A glutamate on a helix of this bacterial thiol-disulfide oxidoreductase was the most distinctive residue of the site. Flanked by aspartates, it met both chains of the starting antibody Fv, while a neighbouring target loop offered a phenylalanine and exposed backbone groups.

Target sequence: MYAMKSKIIQLFCLLLLFACQKNDIEVFNGSNTNLTKLEGSWVVINYWADWCAPCIKEIPELNEFAHENKDIFVFTFNFDQLDQEDLAPVANKFNIKVPSLVTHPRDIWGIQTPPAVPATFFINPNGELSLSLFRPQTKDALNDILLDLKQAF

Starting Fv: VH: QVQLVQSGAEVKKPGSSVKVSCKASGGTSTYTLDHWVRQAPGQGLEYLGYIFLNNGNTNYNEKFKGRVTITADKSTSTAYMELSSLRSEDTAVYYCARDNVDTPDDSRNYWGQGTMVTVSS VL: DVVMTQSPLSLPVTLGQPASISCRSSQSLVDRKGQYNLYWFQQRPGQSPRRLIYKGSNRQSGVPDRFSGSGSGTDFTLKISRVEAEDVGVYYCMQRSKNSRTFGQGTKLEIK

Predicted complex (target, then binder):
Amino acid sequence: MYAMKSKIIQLFCLLLLFACQKNDIEVFNGSNTNLTKLEGSWVVINYWADWCAPCIKEIPELNEFAHENKDIFVFTFNFDQLDQEDLAPVANKFNIKVPSLVTHPRDIWGIQTPPAVPATFFINPNGELSLSLFRPQTKDALNDILLDLKQAF
Amino acid sequence: QVQLVQSGAEVKKPGSSVKVSCKASGGTSTYTLDHWVRQAPGQGLEYLGYIFLNNGNTNYNEKFKGRVTITADKSTSTAYMELSSLRSEDTAVYYCARDNVDTPDDSRNYWGQGTMVTVSS
Amino acid sequence: DVVMTQSPLSLPVTLGQPASISCRSSQSLVDRKGQYNLYWFQQRPGQSPRRLIYKGSNRQSGVPDRFSGSGSGTDFTLKISRVEAEDVGVYYCMQRSKNSRTFGQGTKLEIK
């Protein structure tokens, strides 16, 4: 009696879980995703703005870092929180090849907004913030940091 | 030179659905929003919603949420607007419009010719 | 919801004279970069609308320089410095916010 009702409830809950796998993380210049799809991989998030000269100089390094590390997720996030209509022309102008989060990282991982840009955050495969960088980085520096973080994980 | 061509006029019964297409030809663009706007006879413009063609993100006017669905086929540069549970007050010309947003200082806006949808018993 | 109110709703104008159309929003339309999410459209008789002005004051390519947009906060104006016969039609303002887009009621411009 109770075991059969528990199995029916368990099956119904499993069906609801499959029906609730929605891509609630909006991404510009990339596929929308969700936290379940990101878990199990390192995530790197770079905060930038078009008025930030060090950010703009860092963009080619970030593009190359992302290109060389296809096993991780690399995102930008616009510090001014431009919507996609306003973000598109600016990202195109500066040749940003990395997908941009439209959904705020605070709402995804609870990361505090940095006081200045550029800022780069490393999130481990468990969805936990592992490192925050508050200076521009080279591709080689990012690769060294990623290697060290993977080894310590 | 971008041209937007919409599907032809339709006559529908109350309670049915209509699906209007909007296909772009000519020009090139990387980033495009496809908007839908309607105009009842003798009335002003009413916004329905948009789709961002690059990722399929939509935004709908709350008045029509639950009845309007906007989709796109990026490979054919075609967008679709479907309105369900039609009523006589849905009789209008339905326009698609597109914003090409590739460059900061050159926002480009194009409109289709409109599609008359008549809802009558 | 953001409400857009246009005035006047009917605007008879003598050829060659200026015309001014007002649009008021129920909320500020300024963005984080100090531009305005306010747009102006023209619909000539029997035609589809076309956009004249984007982001408050930016004229679309191909729009004559006799058209100008101005304003700040909640109050916006479309001006036509010298009305020509081809300017006959209905003019709409539209707001853009994160979650909505709303047209004003329209202003019908006629030559008297």

That glutamate is target E85. Binder residues are labelled heavy or light, and numbering is sequential along each chain, with no antibody scheme applied. All structures and binding changes here came from computational predictions of each variant's interface, and none was measured.

## Mutant 1: heavy D99H + heavy V101W + light R32N

In CDR-H3, heavy D99 sat near the like charge of target E85, and heavy V101 grazed target E85, A88 and P89. Light R32, in CDR-L1, rested against target D80. Placed together in the starting design, the mutations shifted predicted binding very unfavorably.

The complex could not be modelled with confidence, so there were no new contacts to interpret, and no single mutation could be blamed. The starting design remained the running best.

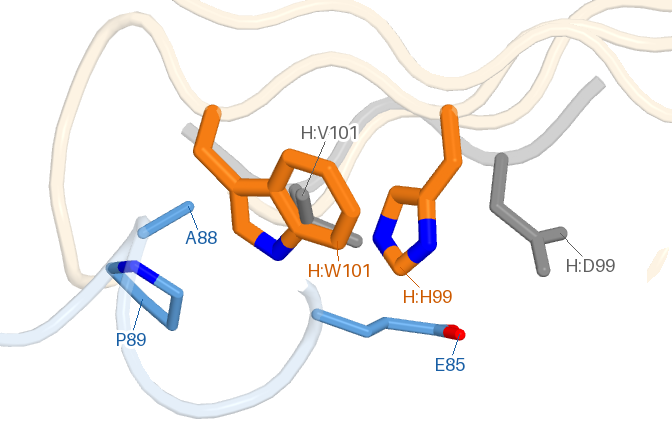
Heavy V101W and heavy D99H beside target E85, A88 and P89, with old side chains in gray, new ones in orange and target residues in blue. Throughout, dashed lines are the polar contacts of just the one model drawn; the text follows the consensus of the predictions, so the two can differ.

## Mutant 2: heavy P104E

Heavy P104, in CDR-H3, lay against target P89 and K93. Applying P104E yielded a binder predicted to be tighter, and the mutation was carried forward.

The glutamate kept the contact with target P89 but not K93, and light R32 gained a hydrogen bond to the backbone of target D80. No salt bridge to K93 appeared, so charge pairing was not an evident explanation. Removing proline's backbone constraint may have let the loop settle better.

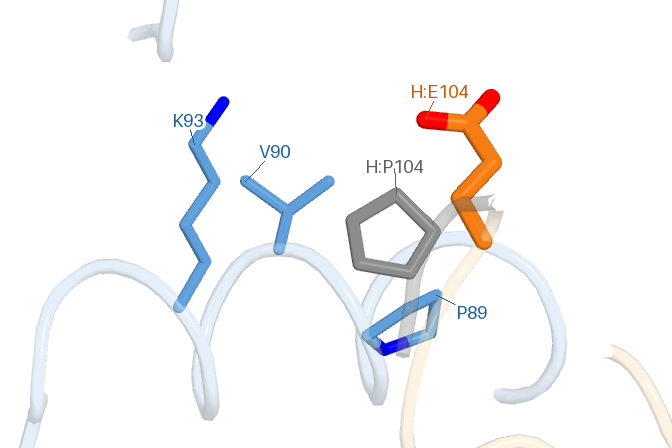
Heavy P104E with target P89, V90 and K93.

## Mutant 3: heavy V101W

Heavy V101 made only glancing contact with E85, A88 and P89 on the target helix. With V101W alone, the binder was predicted to bind far less avidly, and valine stayed.

The tryptophan pressed against those same residues more fully, but extra contact did not mean a better fit. Its large ring probably crowded the helix. This mutation could also have contributed to the result of mutant 1.

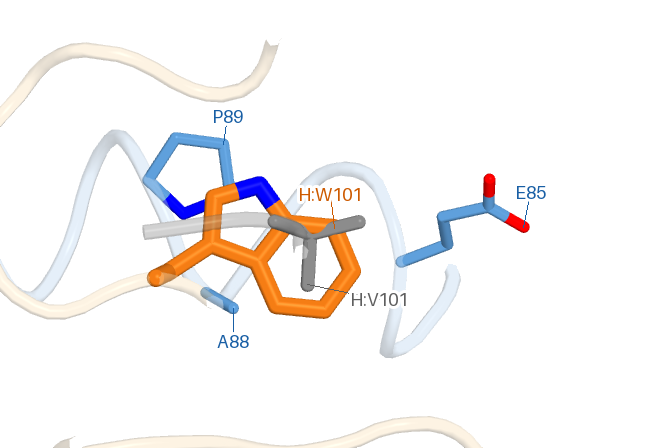
Heavy V101W with target E85, A88 and P89.

## Mutant 4: heavy F52N

The ring of heavy F52, in CDR-H2, sat against target F28 and Q84, spanning loop and helix. In the F52N variant, the modelled interaction was greatly weakened, and the mutation was dropped.

Asparagine hydrogen-bonded to target Q84 but gave up the ring's packing. Heavy N55 and N57 lost their hydrogen bonds to Q84, and heavy Y31 lost contact with target N92. New contacts from heavy N55 to the target G30 backbone and from light K33 to target L82 did not compensate. A small amide was probably unable to fill this space.

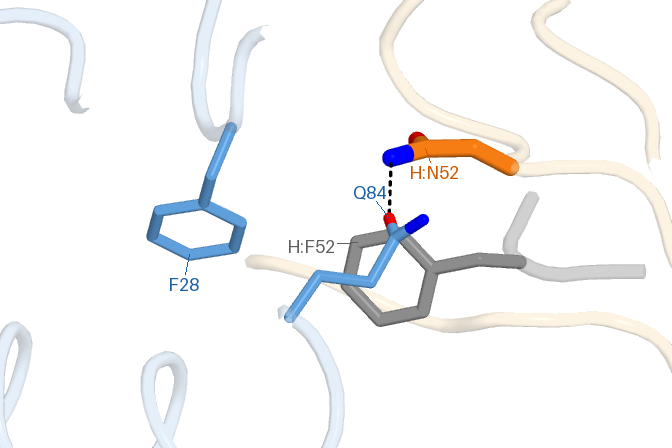
Heavy F52N with target F28 and Q84.

## Mutant 5: heavy F52W

Here the same phenylalanine, touching target F28 and Q84, became a larger aromatic. Swapping in heavy F52W left a stronger predicted binder, which became the running best.

Tryptophan packed against target Q84 and E85 and hydrogen-bonded to Q84. Its neighbours rearranged: heavy N55 and N57 released Q84, N55 moved its backbone hydrogen bond from target V27 to G30, and N57 picked up the V27 backbone. The indole likely suited this spot because it combines a broad packing face with a hydrogen bond donor.

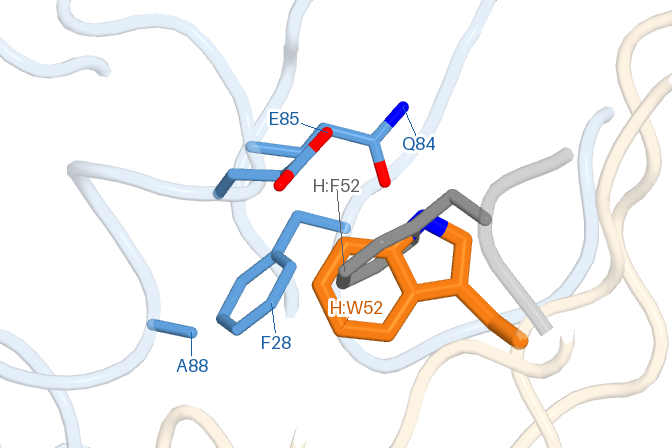
Heavy F52W with target F28, Q84, E85 and A88.

## Mutant 6: light S100P

Light S100, in CDR-L3, had no consistent contact with the target. S100P, when placed in the running best, shifted computed binding unfavorably and was not kept.

Proline made no lasting contact either, so the contacts did not explain the result. It may have strained the loop that presents light R96 and R101 to target E85.

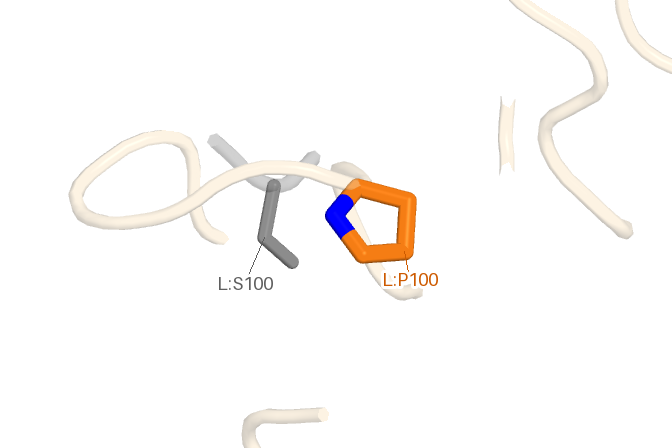
Light S100P, with no target residue near enough to be drawn.

## Mutant 7: heavy D102T

Heavy D102, in CDR-H3, hydrogen-bonded to target N92 through its backbone. D102T yielded a looser binder in the prediction, so aspartate stayed.

The backbone bond survived and heavy V101 gained contact with target P89. However, heavy E104 came away from P89, and heavy N57 lost its bond to the target N32 backbone. The branched threonine may have nudged the loop out of position.

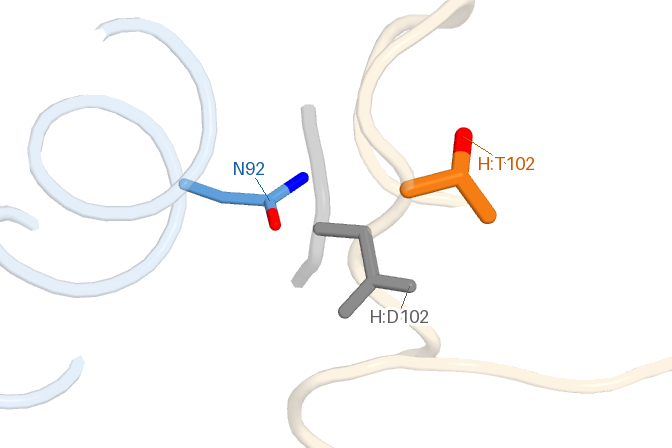
Heavy D102T with target N92.

## Mutant 8: heavy D102M

Methionine, long and unbranched, replaced the same aspartate whose backbone met target N92. With heavy D102M, the binder was expected to bind much less avidly, and the running best was unchanged.

The backbone bond again persisted, and no change in contacts accounted for the drop. Branching could not be the cause this time, which suggested that aspartate's charge or its influence on loop shape mattered.

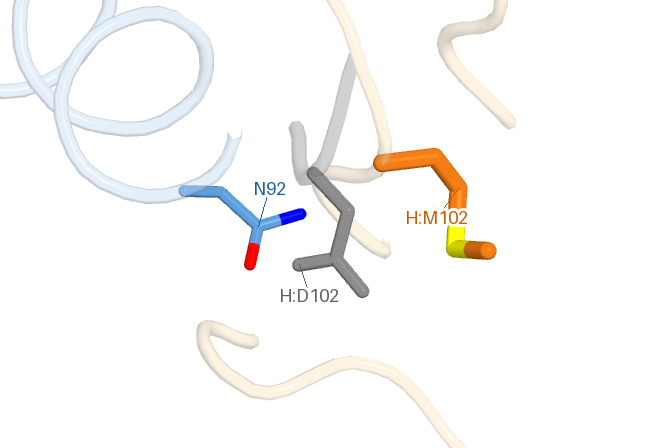
Heavy D102M with target N92.

## Mutant 9: heavy Y31F + heavy L33F + heavy D99Y

In CDR-H1, heavy Y31 touched target F28, N29, A88 and N92, and heavy L33 leaned on target E85. Heavy D99 lay close to that same carboxylate. In the triple variant, the predicted interaction was severely weakened, and none of the mutations was kept.

Heavy F31 had no stable hold on the target, F33 contacted target Q84 and E85, and Y99 only brushed E85. Heavy H35 gained a hydrogen bond to E85, while heavy W52 left Q84 and E85 for target F28 and N29. The new ring at heavy 33 may have displaced the tryptophan, though the mutations' effects could not be separated.

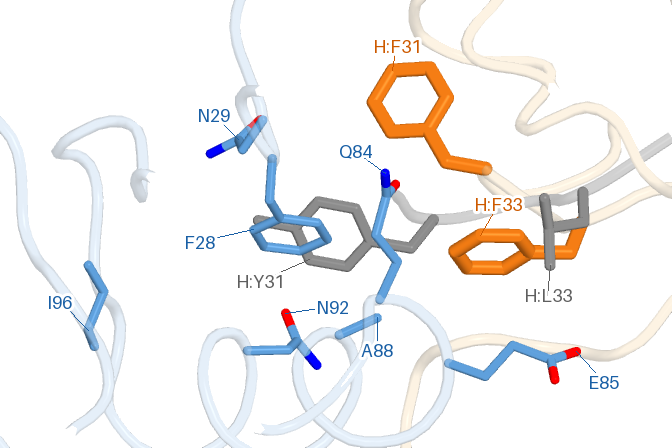
Heavy Y31F and heavy L33F with target F28, N29, Q84, E85, A88 and N92.

## Mutant 10: heavy W52H + heavy V101L + heavy T103L

Heavy W52 engaged target Q84 and E85, heavy V101 rested on target A88, and heavy T103 skimmed target P89. Swapping in all three mutations left a far weaker predicted binder, which was set aside.

No reliable binding geometry emerged. A smaller ring at heavy 52 and extra bulk at heavy 101 were both plausible causes, given the earlier single mutants, but neither was isolated here.

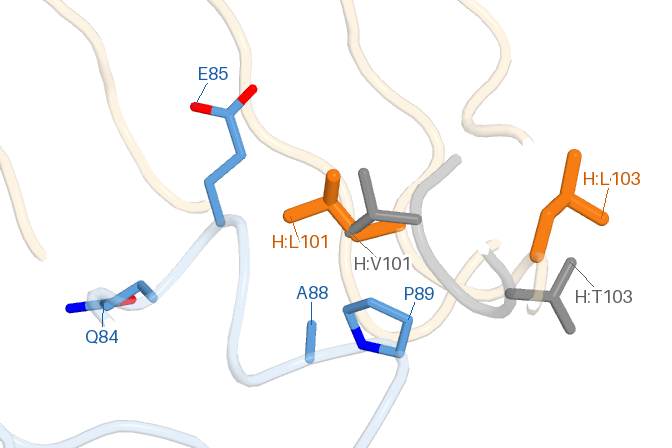
Heavy V101L and heavy T103L with target Q84, E85, A88 and P89.

## Mutant 11: heavy D102P

This mutation put a rigid proline where the backbone of heavy D102 bonded to target N92. Placed in the running best, it shifted predicted binding sharply for the worse and was discarded.

Even proline kept the backbone bond. Heavy V101 replaced heavy E104 against target P89, heavy W52 reached target F28, and heavy N54 bonded to target N29. Threonine, methionine and proline had all preserved the N92 bond yet fared worse, so the aspartate side chain probably contributed indirectly, through electrostatics or loop conformation.

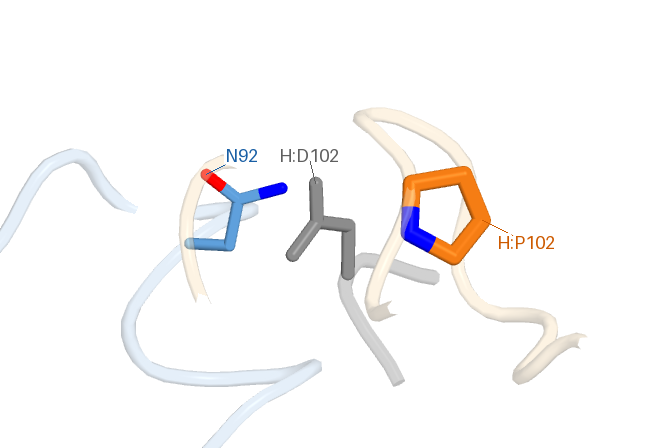
Heavy D102P with target N92.

## Mutant 12: heavy N55D + light K33R + light N37K

Heavy N55, in CDR-H2, touched target G30 and bonded to its backbone. In CDR-L1, light K33 formed a salt bridge with target D50 and lay against L82, while light N37 hardly reached target D83 and D86. Applied together, the mutations yielded a tighter predicted binder, and all were carried forward.

Heavy D55 hydrogen-bonded to the backbone of target N29 and G30, and heavy W52 gained contact with target F28. Light R33 kept the lysine's contacts and added a salt bridge to target D80, and light K37 paired with target D83 and D86. A carboxylate is a good acceptor for backbone NH groups, and basic side chains complement an acidic patch, so both chains may have contributed.

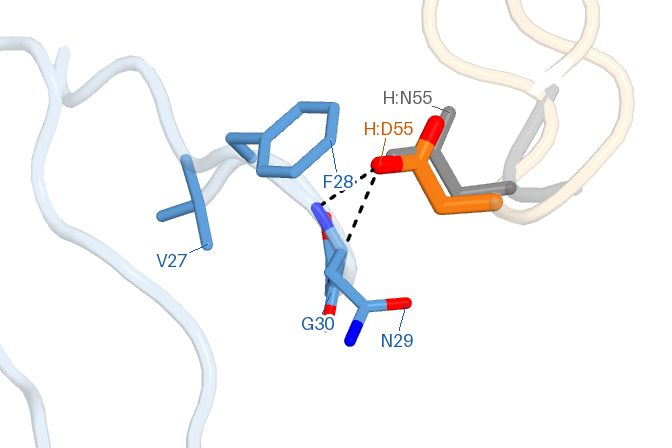
Heavy N55D with target V27, F28, N29 and G30.

## Mutant 13: heavy T103A

Heavy T103, in CDR-H3, lay at the fringe of the interface, just reaching target P89. With T103A, the binder was predicted to bind about as before, and the running best kept threonine.

Alanine grazed P89 in the same way, suggesting that threonine's hydroxyl and extra bulk added little.

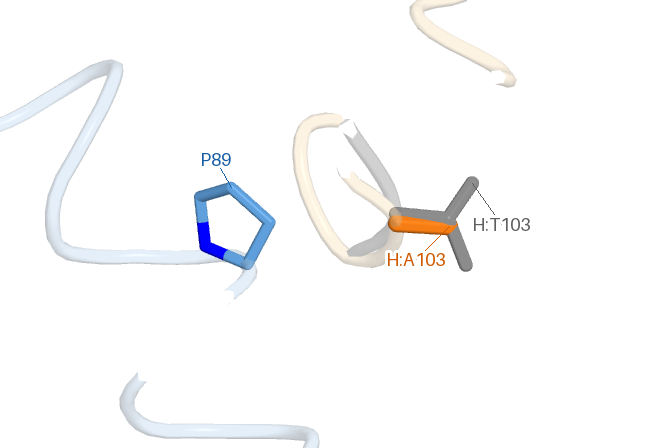
Heavy T103A with target P89.

## Mutant 14: heavy D55N

Heavy D55 held the backbone of target N29 and G30, and this mutation reverted it while leaving light R33 and K37 in place. In the D55N variant, the computed interaction was weakened, so aspartate was retained.

Asparagine held only G30, and heavy W52 lost contact with target F28 and A88. This isolated a contribution from heavy D55, probably because its carboxylate anchored CDR-H2 to the target loop better than an amide did. The light chain mutations remained untested on their own.

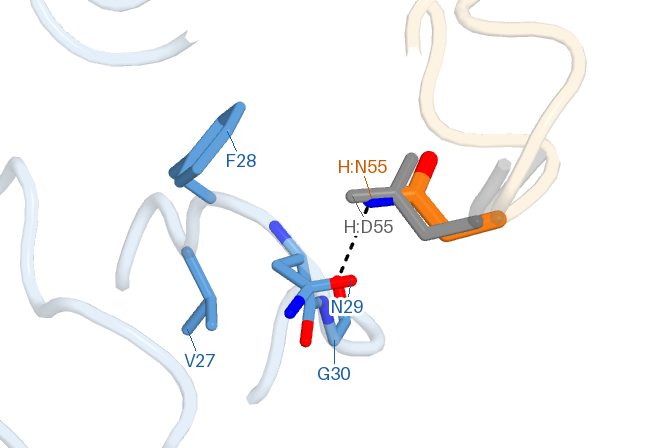
Heavy D55N with target V27, F28, N29 and G30.

## Mutant 15: heavy Y31L

Heavy Y31 spanned F28 and N29 on the target loop and A88 and N92 on the helix. Swapping in Y31L left a weaker binder in the model, and tyrosine stayed.

Leucine kept the helix contacts but lost the loop. Heavy V101 also came off target A88, while heavy E104 gained target V90. Leucine apparently lacked the reach to cover both surfaces.

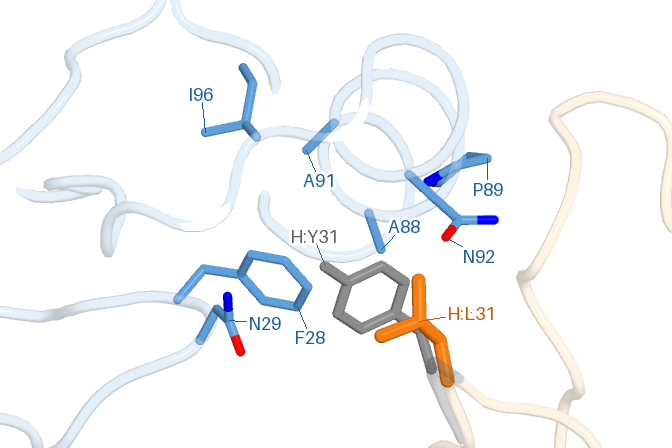
Heavy Y31L with target F28, N29, A88, N92 and nearby residues.

## Mutant 16: heavy W52V

By now heavy W52 nestled against target F28, Q84, E85 and A88 and hydrogen-bonded to Q84. W52V, placed in the running best, shifted predicted binding unfavorably and was not adopted.

Valine made no sustained contact, and heavy Y31 lost target N29, although light R32 gained contact with target D80. As with asparagine, the side chain was probably too small for the space.

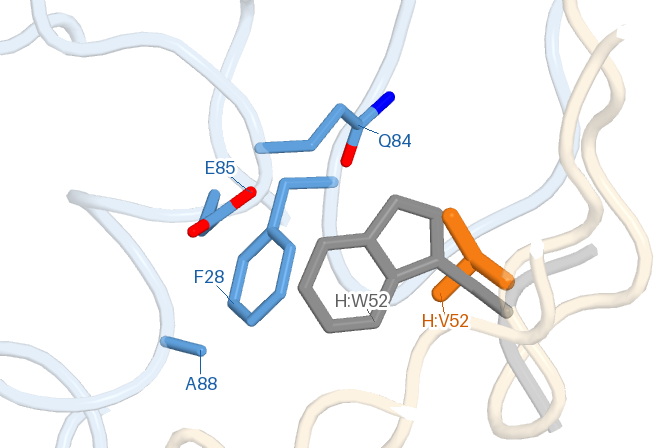
Heavy W52V with target F28, Q84, E85 and A88.

## Mutant 17: light R101K

Light R101, in CDR-L3, formed a salt bridge with target E85. R101K yielded a binder predicted to be roughly equivalent to the running best, which kept arginine.

Lysine preserved the salt bridge, and heavy E104 gained contact with target V90. Positive charge seemed to matter more here than which basic residue supplied it.

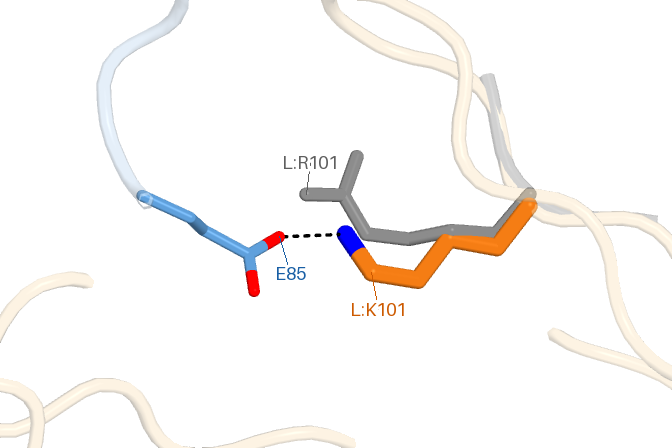
Light R101K with target E85.

## What the predictions favored

The overall best was mutant 12, carrying heavy F52W + heavy N55D + heavy P104E + light K33R + light N37K. Its predicted binding was far better than that of the starting design, and its interface was modelled with confidence.

Final Fv: VH: QVQLVQSGAEVKKPGSSVKVSCKASGGTSTYTLDHWVRQAPGQGLEYLGYIWLNDGNTNYNEKFKGRVTITADKSTSTAYMELSSLRSEDTAVYYCARDNVDTEDDSRNYWGQGTMVTVSS VL: DVVMTQSPLSLPVTLGQPASISCRSSQSLVDRRGQYKLYWFQQRPGQSPRRLIYKGSNRQSGVPDRFSGSGSGTDFTLKISRVEAEDVGVYYCMQRSKNSRTFGQGTKLEIK

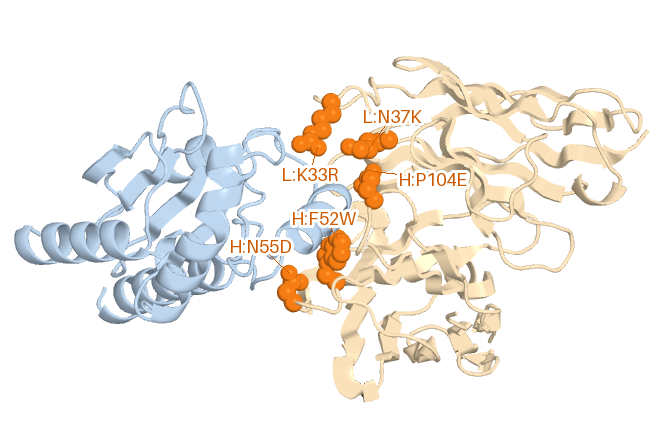
The whole final complex, with the target in pale blue, the binder in pale orange and side chains that differ from the start as orange spheres.

Between the target's F28 loop and its helix, the predictions favored large aromatics with a polar group: tyrosine at heavy 31 and tryptophan at heavy 52. Along the loop they favored short hydrogen-bonding side chains, with aspartate at heavy 55 flanked by heavy N54 and N57.

Opposite the acidic patch, the favored design offered positive charge. Light R33 paired with target D50 and D80, and light K37, K55, R96 and R101 covered target D83, E85 and D86, with lysine serving about as well at light 101. In CDR-H3, the preferences were a compact valine at heavy 101, aspartate at 102 and glutamate over proline at 104, while 103 tolerated alanine.

The predictions disfavored smaller side chains at heavy 31 or 52, tryptophan at heavy 101, every replacement tried for heavy D102, and proline at light 100. Heavy D99 remained beside target E85 despite their like charges, but it was only changed alongside other mutations, so the best side chain there stayed an open question.